Nanobody design against a CdiI C-terminal domain-containing protein

Target, from Actinomycetes: MDLSYWSIEEYERSWRDSLQVIFEGEERDSCLVASITDPEVSNFIFCWPLYRRGGDVIIQNSIIFLDELERGFNPLEPWSSVRPRLTVDEDGNSISEWRTSASAVRVFLGGC

Starting nanobody, numbered sequentially along the chain: QVQLQESGGGLVQAGGSLRLSCAASRSISSFPQMNWYRQPPGMQRELVATILMELLTLYADSVKGRFTISRDRARNTVYLQMNSLKPEDTGVYYCNAQEPNYRRPVMEEYWGQGTQVTVSS

The two are predicted to dock like this:
Amino acid sequence: MDLSYWSIEEYERSWRDSLQVIFEGEERDSCLVASITDPEVSNFIFCWPLYRRGGDVIIQNSIIFLDELERGFNPLEPWSSVRPRLTVDEDGNSISEWRTSASAVRVFLGGC
Amino acid sequence: QVQLQESGGGLVQAGGSLRLSCAASRSISSFPQMNWYRQPPGMQRELVATILMELLTLYADSVKGRFTISRDRARNTVYLQMNSLKPEDTGVYYCNAQEPNYRRPVMEEYWGQGTQVTVSS
Repeated sequence: MDLSYWSIEEYERSWRDSLQVIFEGEERDSCLVASITDPEVSNFIFCWPLYRRGGDVIIQNSIIFLDELERGFNPLEPWSSVRPRLTVDEDGNSISEWRTSASAVRVFLGGC
Repeated sequence: QVQLQESGGGLVQAGGSLRLSCAASRSISSFPQMNWYRQPPGMQRELVATILMELLTLYADSVKGRFTISRDRARNTVYLQMNSLKPEDTGVYYCNAQEPNYRRPVMEEYWGQGTQVTVSS
């Protein structure tokens, strides 16, 4: 991850906020910012989208392209830029996913 | 440009334990995500465990409660502690690391060569 724009503490605060979002409903989407640089000099943000589906949390790797966002990127609410879950990319290849439980995420948040 | 070397595999009886290590040629602080995969005999490679920065750990359902992924920045190493091993845990275990590349907007992947784990009944 890049530390030229966010400190480690800013990443950790952002991750806690993003993880809490998935508990606002059983079909909530969020994302964890994996690496961010100054938006004035970079067009990319690397993230882990989180898709809550009932008791499951599905995780992908993704890239947010800032020039594709209608309203710009809000670093306080990165989940506002997450795209709907896709399981197949535009070339027809399967998108890699990880799956965990919402209860496992809740235990992690409680232990922080 | 990154080398990953797994170690700690071997033959163990069911119910036993093993600790796998993955040593990296660069600081593991550069990799926001590191993973363990396994390939059972005659099967596809499958994700076993993931660690995001040392904060979030994720496990396949088949290994939850038995396996623990961890990082040691001082030793530049990621571990997989495997307890209560079963014959179905047999396979080649691979270390995987992911790094953002801002010049080419991709998530770079690096793989180790693998270490064999064999669990006998």

All structures and binding changes here were predicted by computer, not measured in the lab.

Trial 1. The edits were L to T at position 52 and L to M at position 56. Next to the starting design, this variant was predicted to bind far worse. The two CDR2 leucines had rested against target W48 and F108, respectively. The variant could not be placed reliably, so its contacts offered no explanation, and both leucines stayed.

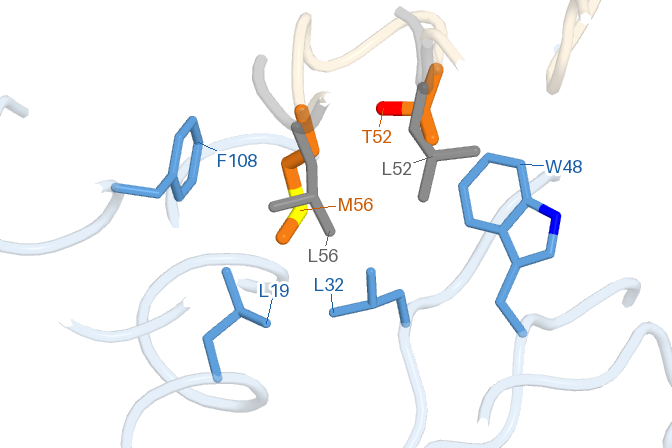
L to T at position 52 and L to M at position 56, overlaid on the earlier pose near target W48 and F108, with old side chains gray, new ones orange and target residues blue. Only one of the repeated predictions is pictured each time, with dashes for its possible hydrogen bonds; the text counts only contacts that most of the models share.

Trial 2. For V to A at position 106, predicted affinity rose relative to the running best. This CDR3 residue only grazed target F46 and I63, both before and after, so the contacts did not explain the gain. A106 was carried forward.

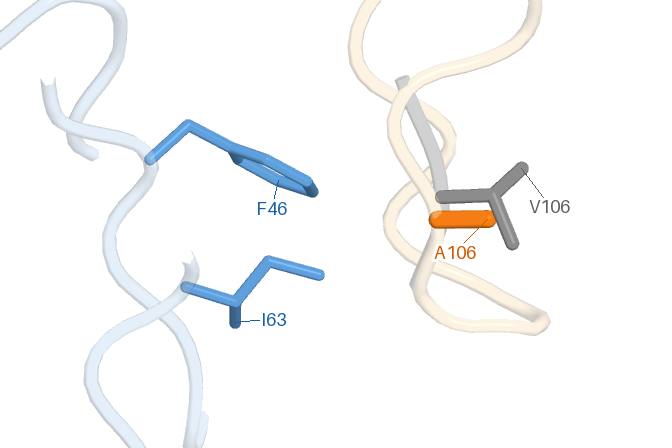
V to A at position 106, beside target F46 and I63.

Trial 3. Changing F to L at position 31 and M to F at position 107 improved predicted affinity. In CDR1, L31 gave up a faint contact with target M1. In CDR3, F107 kept the methionine's packing on target F46 and N61 and also reached S62. A broad ring may have covered this surface better, though neither edit was tested alone here. Both were kept.

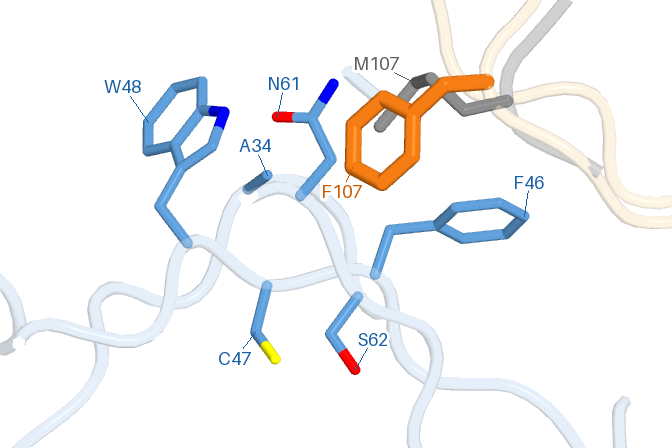
M to F at position 107, among target F46, N61 and S62.

Trial 4. When it came to L to F at position 52 with F to W at position 107, predicted binding got far better. F52 lay against target W48 and I59, as the leucine had. W107 added packing on target A34 and W48, and its indole, which has an NH that phenylalanine lacks, hydrogen-bonded to the S62 backbone. Binder S30 lost a backbone hydrogen bond to target M1. The new contacts pointed to W107, but the credit could not be divided. Both edits joined the running best.

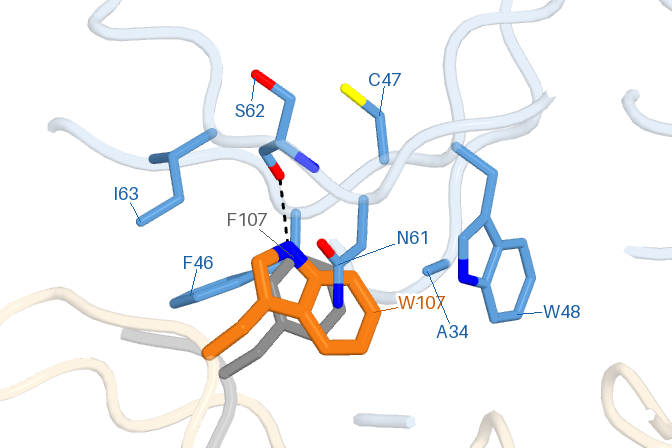
F to W at position 107, among target A34, F46, W48, N61 and S62.

Trial 5. The effect of Q to M at position 33 with E to T at position 54 was a reduction in predicted binding. Q33, in CDR1, had hydrogen-bonded to target W48 and packed against W48 and W98, whereas methionine kept only the W98 contact. Position 54 remained at the fringe. The lost polar contact was a plausible cost, despite new hydrogen bonds elsewhere, and the variant was dropped.

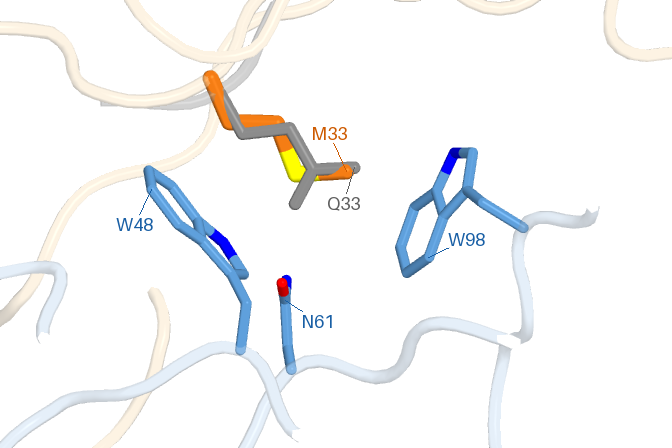
Q to M at position 33, near target W48 and W98.

Trial 6. Pairing Q to M at position 33 with P to A at position 105 gave a predicted affinity loss. This time M33 packed against both target W48 and W98, but still lacked the hydrogen bond. The CDR3 proline had covered target F44, I63 and F65, while alanine reached only F44, probably leaving that hydrophobic patch less filled. Either edit could have contributed, and neither was kept.

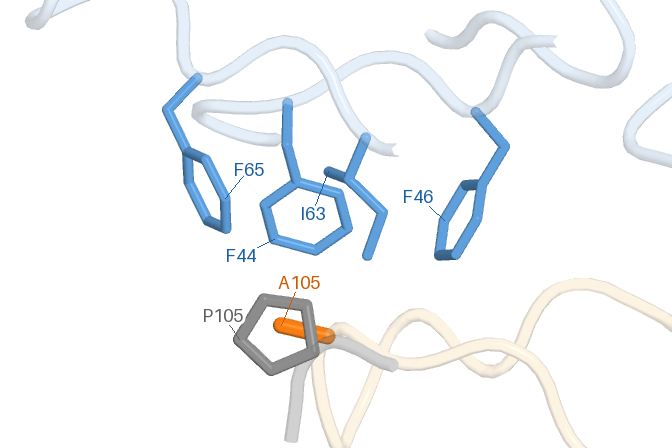
P to A at position 105, facing target F44, I63 and F65.

Trial 7. The edits were E to T at position 54 and A to V at position 106. Next to the running best, the variant was predicted to bind worse. Both positions had only glancing contact before and after, although binder L58 slipped off target I59 and R99. The result agreed with the preference for alanine in trial 2, without isolating it. E54 and A106 stayed.

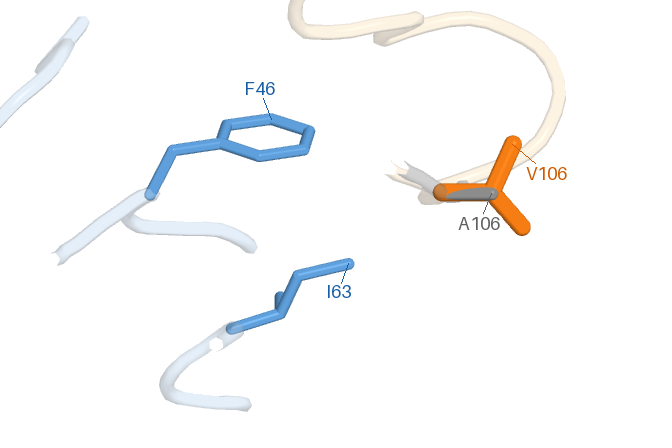
A to V at position 106, beside target F46 and I63.

Trial 8. For S to G at position 29 with L to D at position 56, predicted affinity fell sharply. G29 lost the serine's backbone hydrogen bond to target M1, and D56 only brushed target F108, where leucine had packed. Putting a charged carboxylate beside a nonpolar ring was likely unfavorable, though the glycine may also have loosened CDR1. Both edits were discarded.

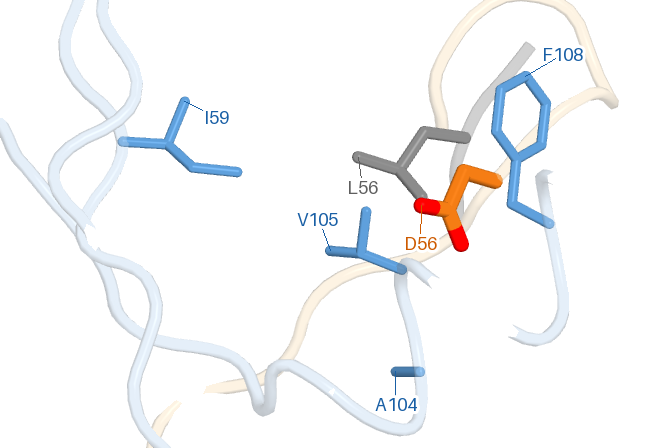
L to D at position 56, near target I59, V105 and F108.

Trial 9. Changing L to D at position 58 and N to D at position 101 greatly weakened predicted affinity. L58, in CDR2, had packed against target I59, W98, R99 and T100. In a shifted pose, D58 instead hydrogen-bonded to target T100 and S101, while D101 traded a faint contact with target F46 for a backbone hydrogen bond involving N61. Binder Q33 left target W48, and framework L47 left W98. The new polar contacts apparently could not make up for these losses, and neither edit was kept.

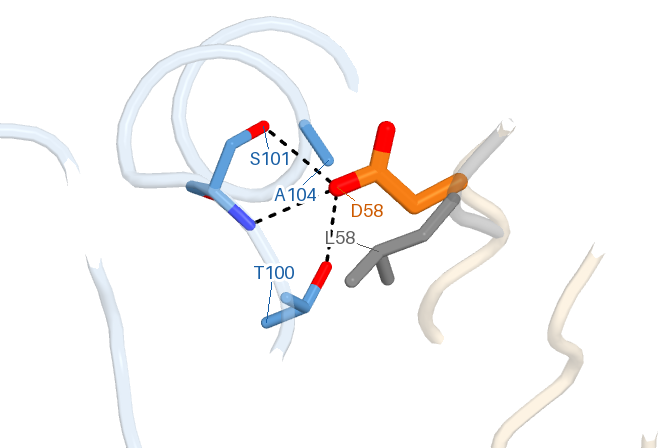
L to D at position 58, with the old binder overlaid on the new pose near target T100, S101 and A104.

Trial 10. When it came to M to F at position 53, predicted binding stayed about where it was. The ring kept the methionine's contacts with target M1 and W15 and added W48. This CDR2 site seemed to accept either hydrophobic side chain, and the extra contact brought no clear benefit. M53 was retained.

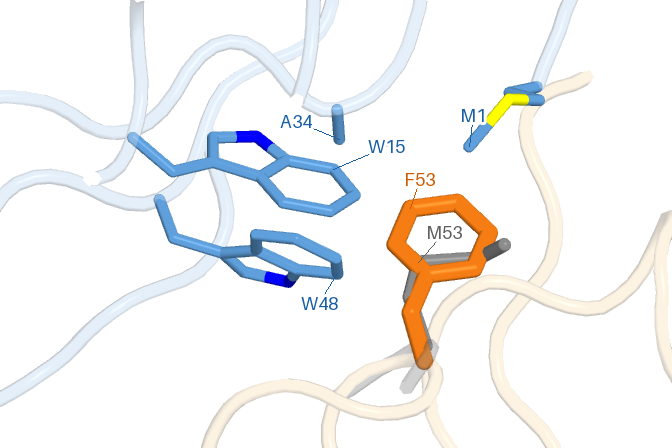
M to F at position 53, among target M1, W15 and W48.

Trial 11. The effect of S to R at position 29 with Y to E at position 102 was weaker predicted binding. R29 lost the backbone hydrogen bond to target M1. Y102, in CDR3, had packed on target T37, F44 and F46 and hydrogen-bonded to the side chain and backbone of S35, but glutamate merely skimmed F44. A charged side chain probably suited this aromatic patch poorly, though the two edits were not separated. Both were dropped.

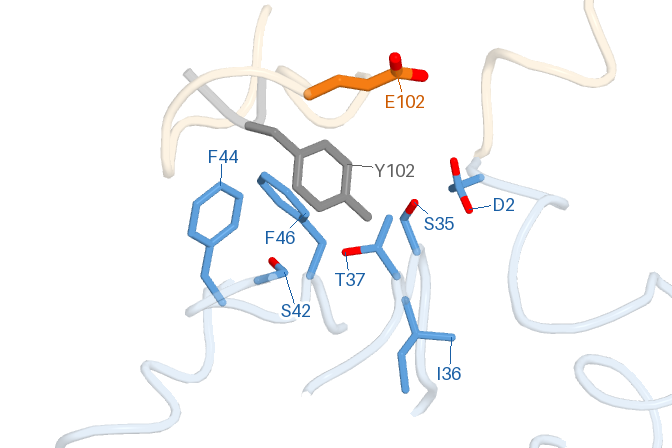
Y to E at position 102, near target S35, T37, F44 and F46.

Trial 12. Pairing E to P at position 54 with L to F at position 58 gave a predicted affinity loss. P54 gained packing on target W15 and W48, but binder L55 next door lost its hold on target W15, L32 and F108. F58 kept target R99 and T100 while losing I59 and W98. The rigid proline or the bulkier ring may have disturbed how CDR2 sat, and the running best stood.

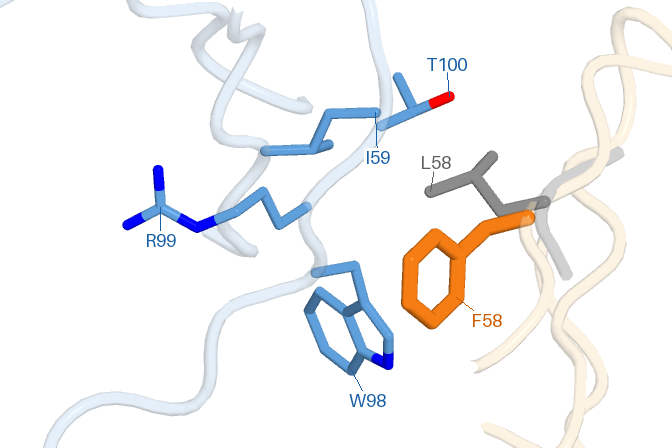
L to F at position 58, near target I59, W98, R99 and T100.

Trial 13. The edits were Q to M at position 33 and F to L at position 52. Next to the running best, the variant was predicted to bind far worse. M33 again lacked the hydrogen bond to target W48, and L52 kept W48 but no longer reached I59. Weakening two residues that met the same tryptophan may have compounded the cost. Neither edit was kept.

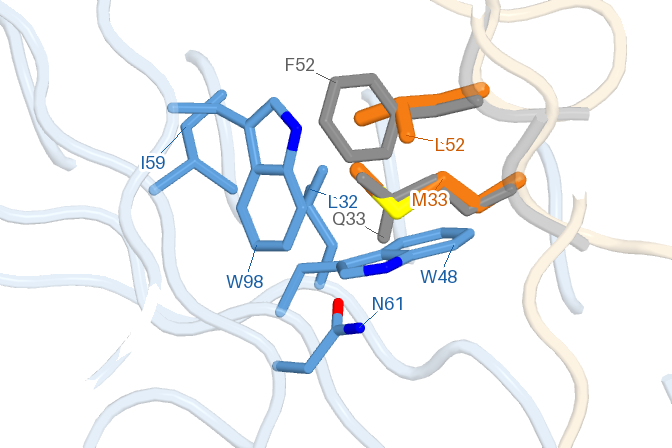
Q to M at position 33 and F to L at position 52, around target W48, I59 and W98.

Trial 14. For L to Q at position 58 with N to W at position 101, predicted affinity fell steeply. A polar amide replaced the leucine beside target I59 and W98, and a large ring replaced a residue that had scarcely met target F46. No dependable pose emerged to show which mattered, and both were discarded.

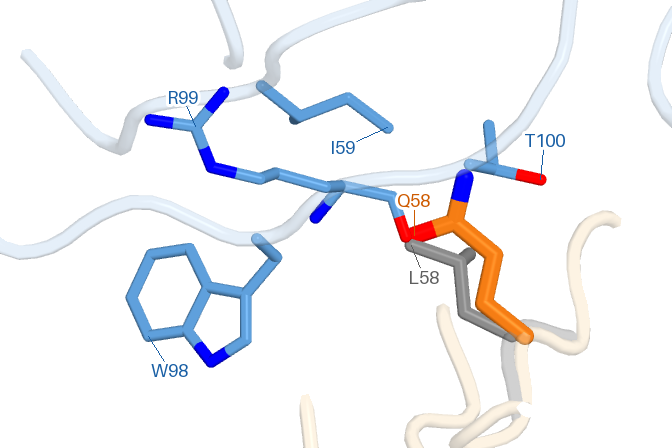
L to Q at position 58, overlaid on the earlier pose near target I59, W98, R99 and T100.

Trial 15. Changing Y to K at position 102 weakened predicted affinity. Lysine made no lasting contact with the target, giving up the hydrogen bonds to S35 and the packing on T37, F44 and F46. This lone edit tied the loss to position 102. Together with trial 11, it suggested that neither charge could stand in for the ring. Y102 stayed.

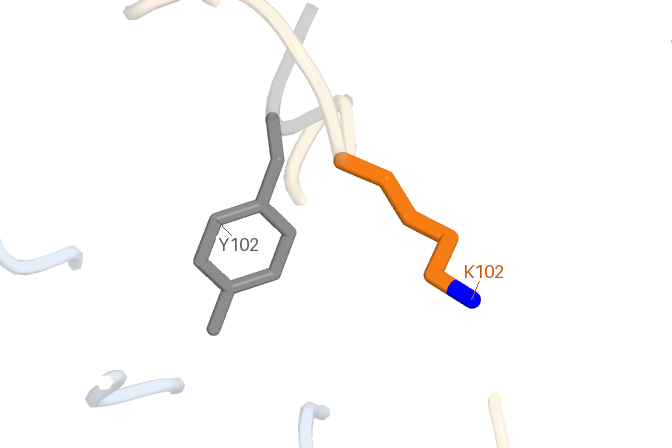
Y to K at position 102, with the old binder overlaid on the new pose and no target residue close enough to draw.

Trial 16. When it came to F to L at position 52 with Y to F at position 102, predicted binding was about unchanged. L52 again lost target I59. F102 lost the hydrogen bonds but packed against target S35, T37, F44 and F46. Unless the edits offset each other, the ring at 102 mattered more than its hydroxyl, and leucine at 52 was tolerable with binder Q33 present. The running best was retained.

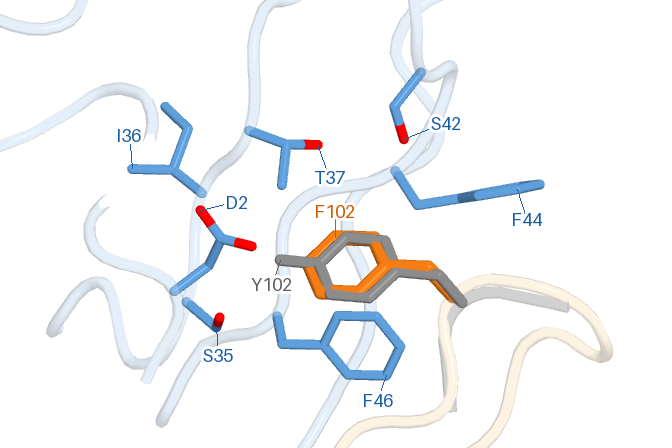
Y to F at position 102, among target S35, T37, F44 and F46.

Trial 17. The effect of L to F at position 31 left predicted binding comparable to the running best. Neither side chain held a persistent contact with the target. This suggested that the gain in trial 3 had come mainly from position 107. L31 stayed.

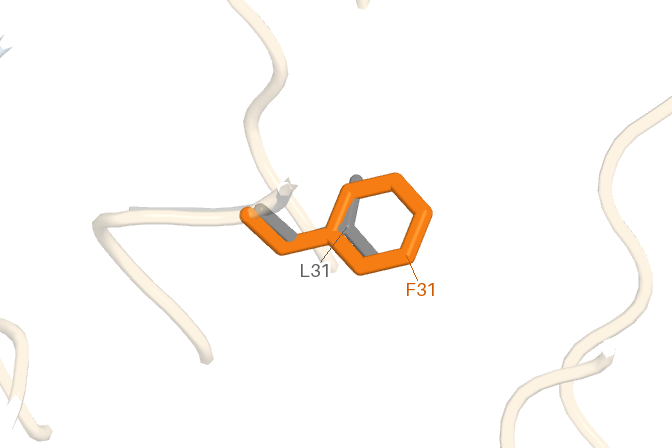
L to F at position 31, with no target residue close enough to draw.

Trial 18. Pairing L to I at position 58 with W to Y at position 107 gave a large predicted affinity loss. Isoleucine branches closer to the backbone than leucine, and tyrosine lacks the indole that had spanned target A34, F46, W48, N61 and S62. The variant had no trustworthy pose, so the cause remained open, and both edits were dropped.

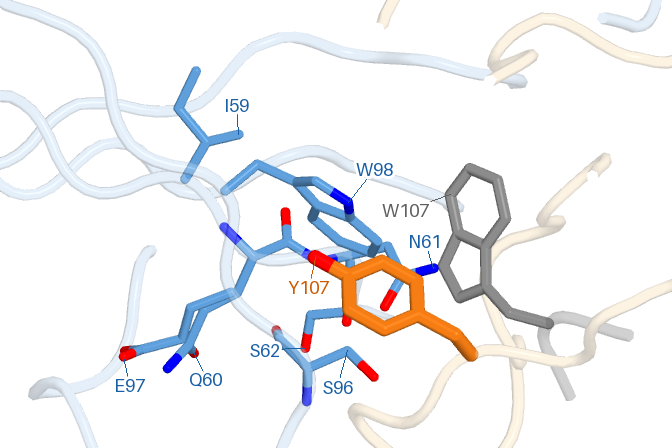
W to Y at position 107, overlaid on the earlier pose near target N61, S62 and W98.

Trial 19. The edits were T to S at position 50 and F to P at position 52. Next to the running best, the variant was predicted to bind far worse. S50, lacking threonine's methyl group, lost target W98. P52 kept target W48 but lost I59, and binder L55 and L58 also shed contacts. Proline may have distorted CDR2, though it was not tested alone. Neither edit was kept.

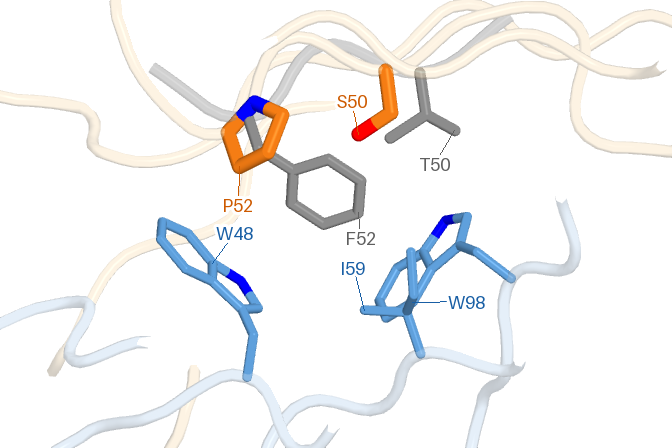
F to P at position 52 and T to S at position 50, near target W48, I59 and W98.

The best design overall came from trial 4 and carried L31, F52, A106 and W107. It had a confidently modelled interface and was predicted to bind far better than the start.

Final sequence: QVQLQESGGGLVQAGGSLRLSCAASRSISSLPQMNWYRQPPGMQRELVATIFMELLTLYADSVKGRFTISRDRARNTVYLQMNSLKPEDTGVYYCNAQEPNYRRPAWEEYWGQGTQVTVSS

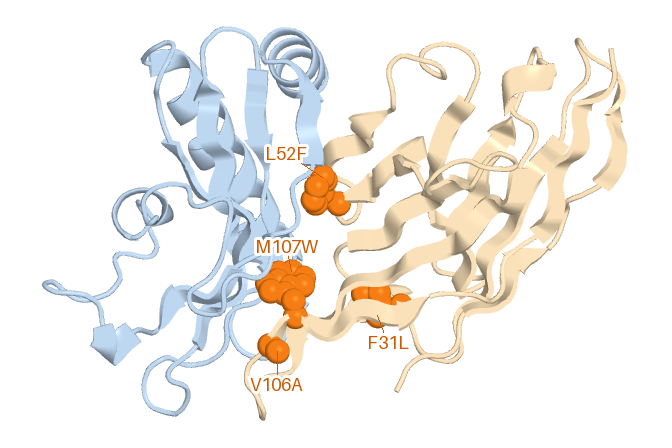
The final complex, with the target pale blue, the binder pale orange and side chains that differ from the start as orange spheres.

The predictions favored a binder that covered this target's aromatic surface with well-fitting hydrophobic side chains and selected hydrogen bonds. In CDR3, that meant tryptophan at 107 against target F46, W48 and S62, an aromatic ring at 102 against F44 and F46, proline at 105 by I63 and F65, and a small alanine at 106. In CDR1, it meant glutamine at 33, hydrogen-bonded to target W48.

In CDR2, the predictions favored threonine at 50 by target W98, phenylalanine or possibly leucine at 52 by W48, methionine or phenylalanine at 53 by W15, leucines at 55 and 56 by F108, and leucine at 58 by I59 and W98. They argued against charges at 56, 58 and 102, prolines at 52 and 54, and methionine at 33, and every variant that replaced L58 ranked lower. Most of these warnings came from paired edits, so they were less certain than the preferences isolated at 102 and 106.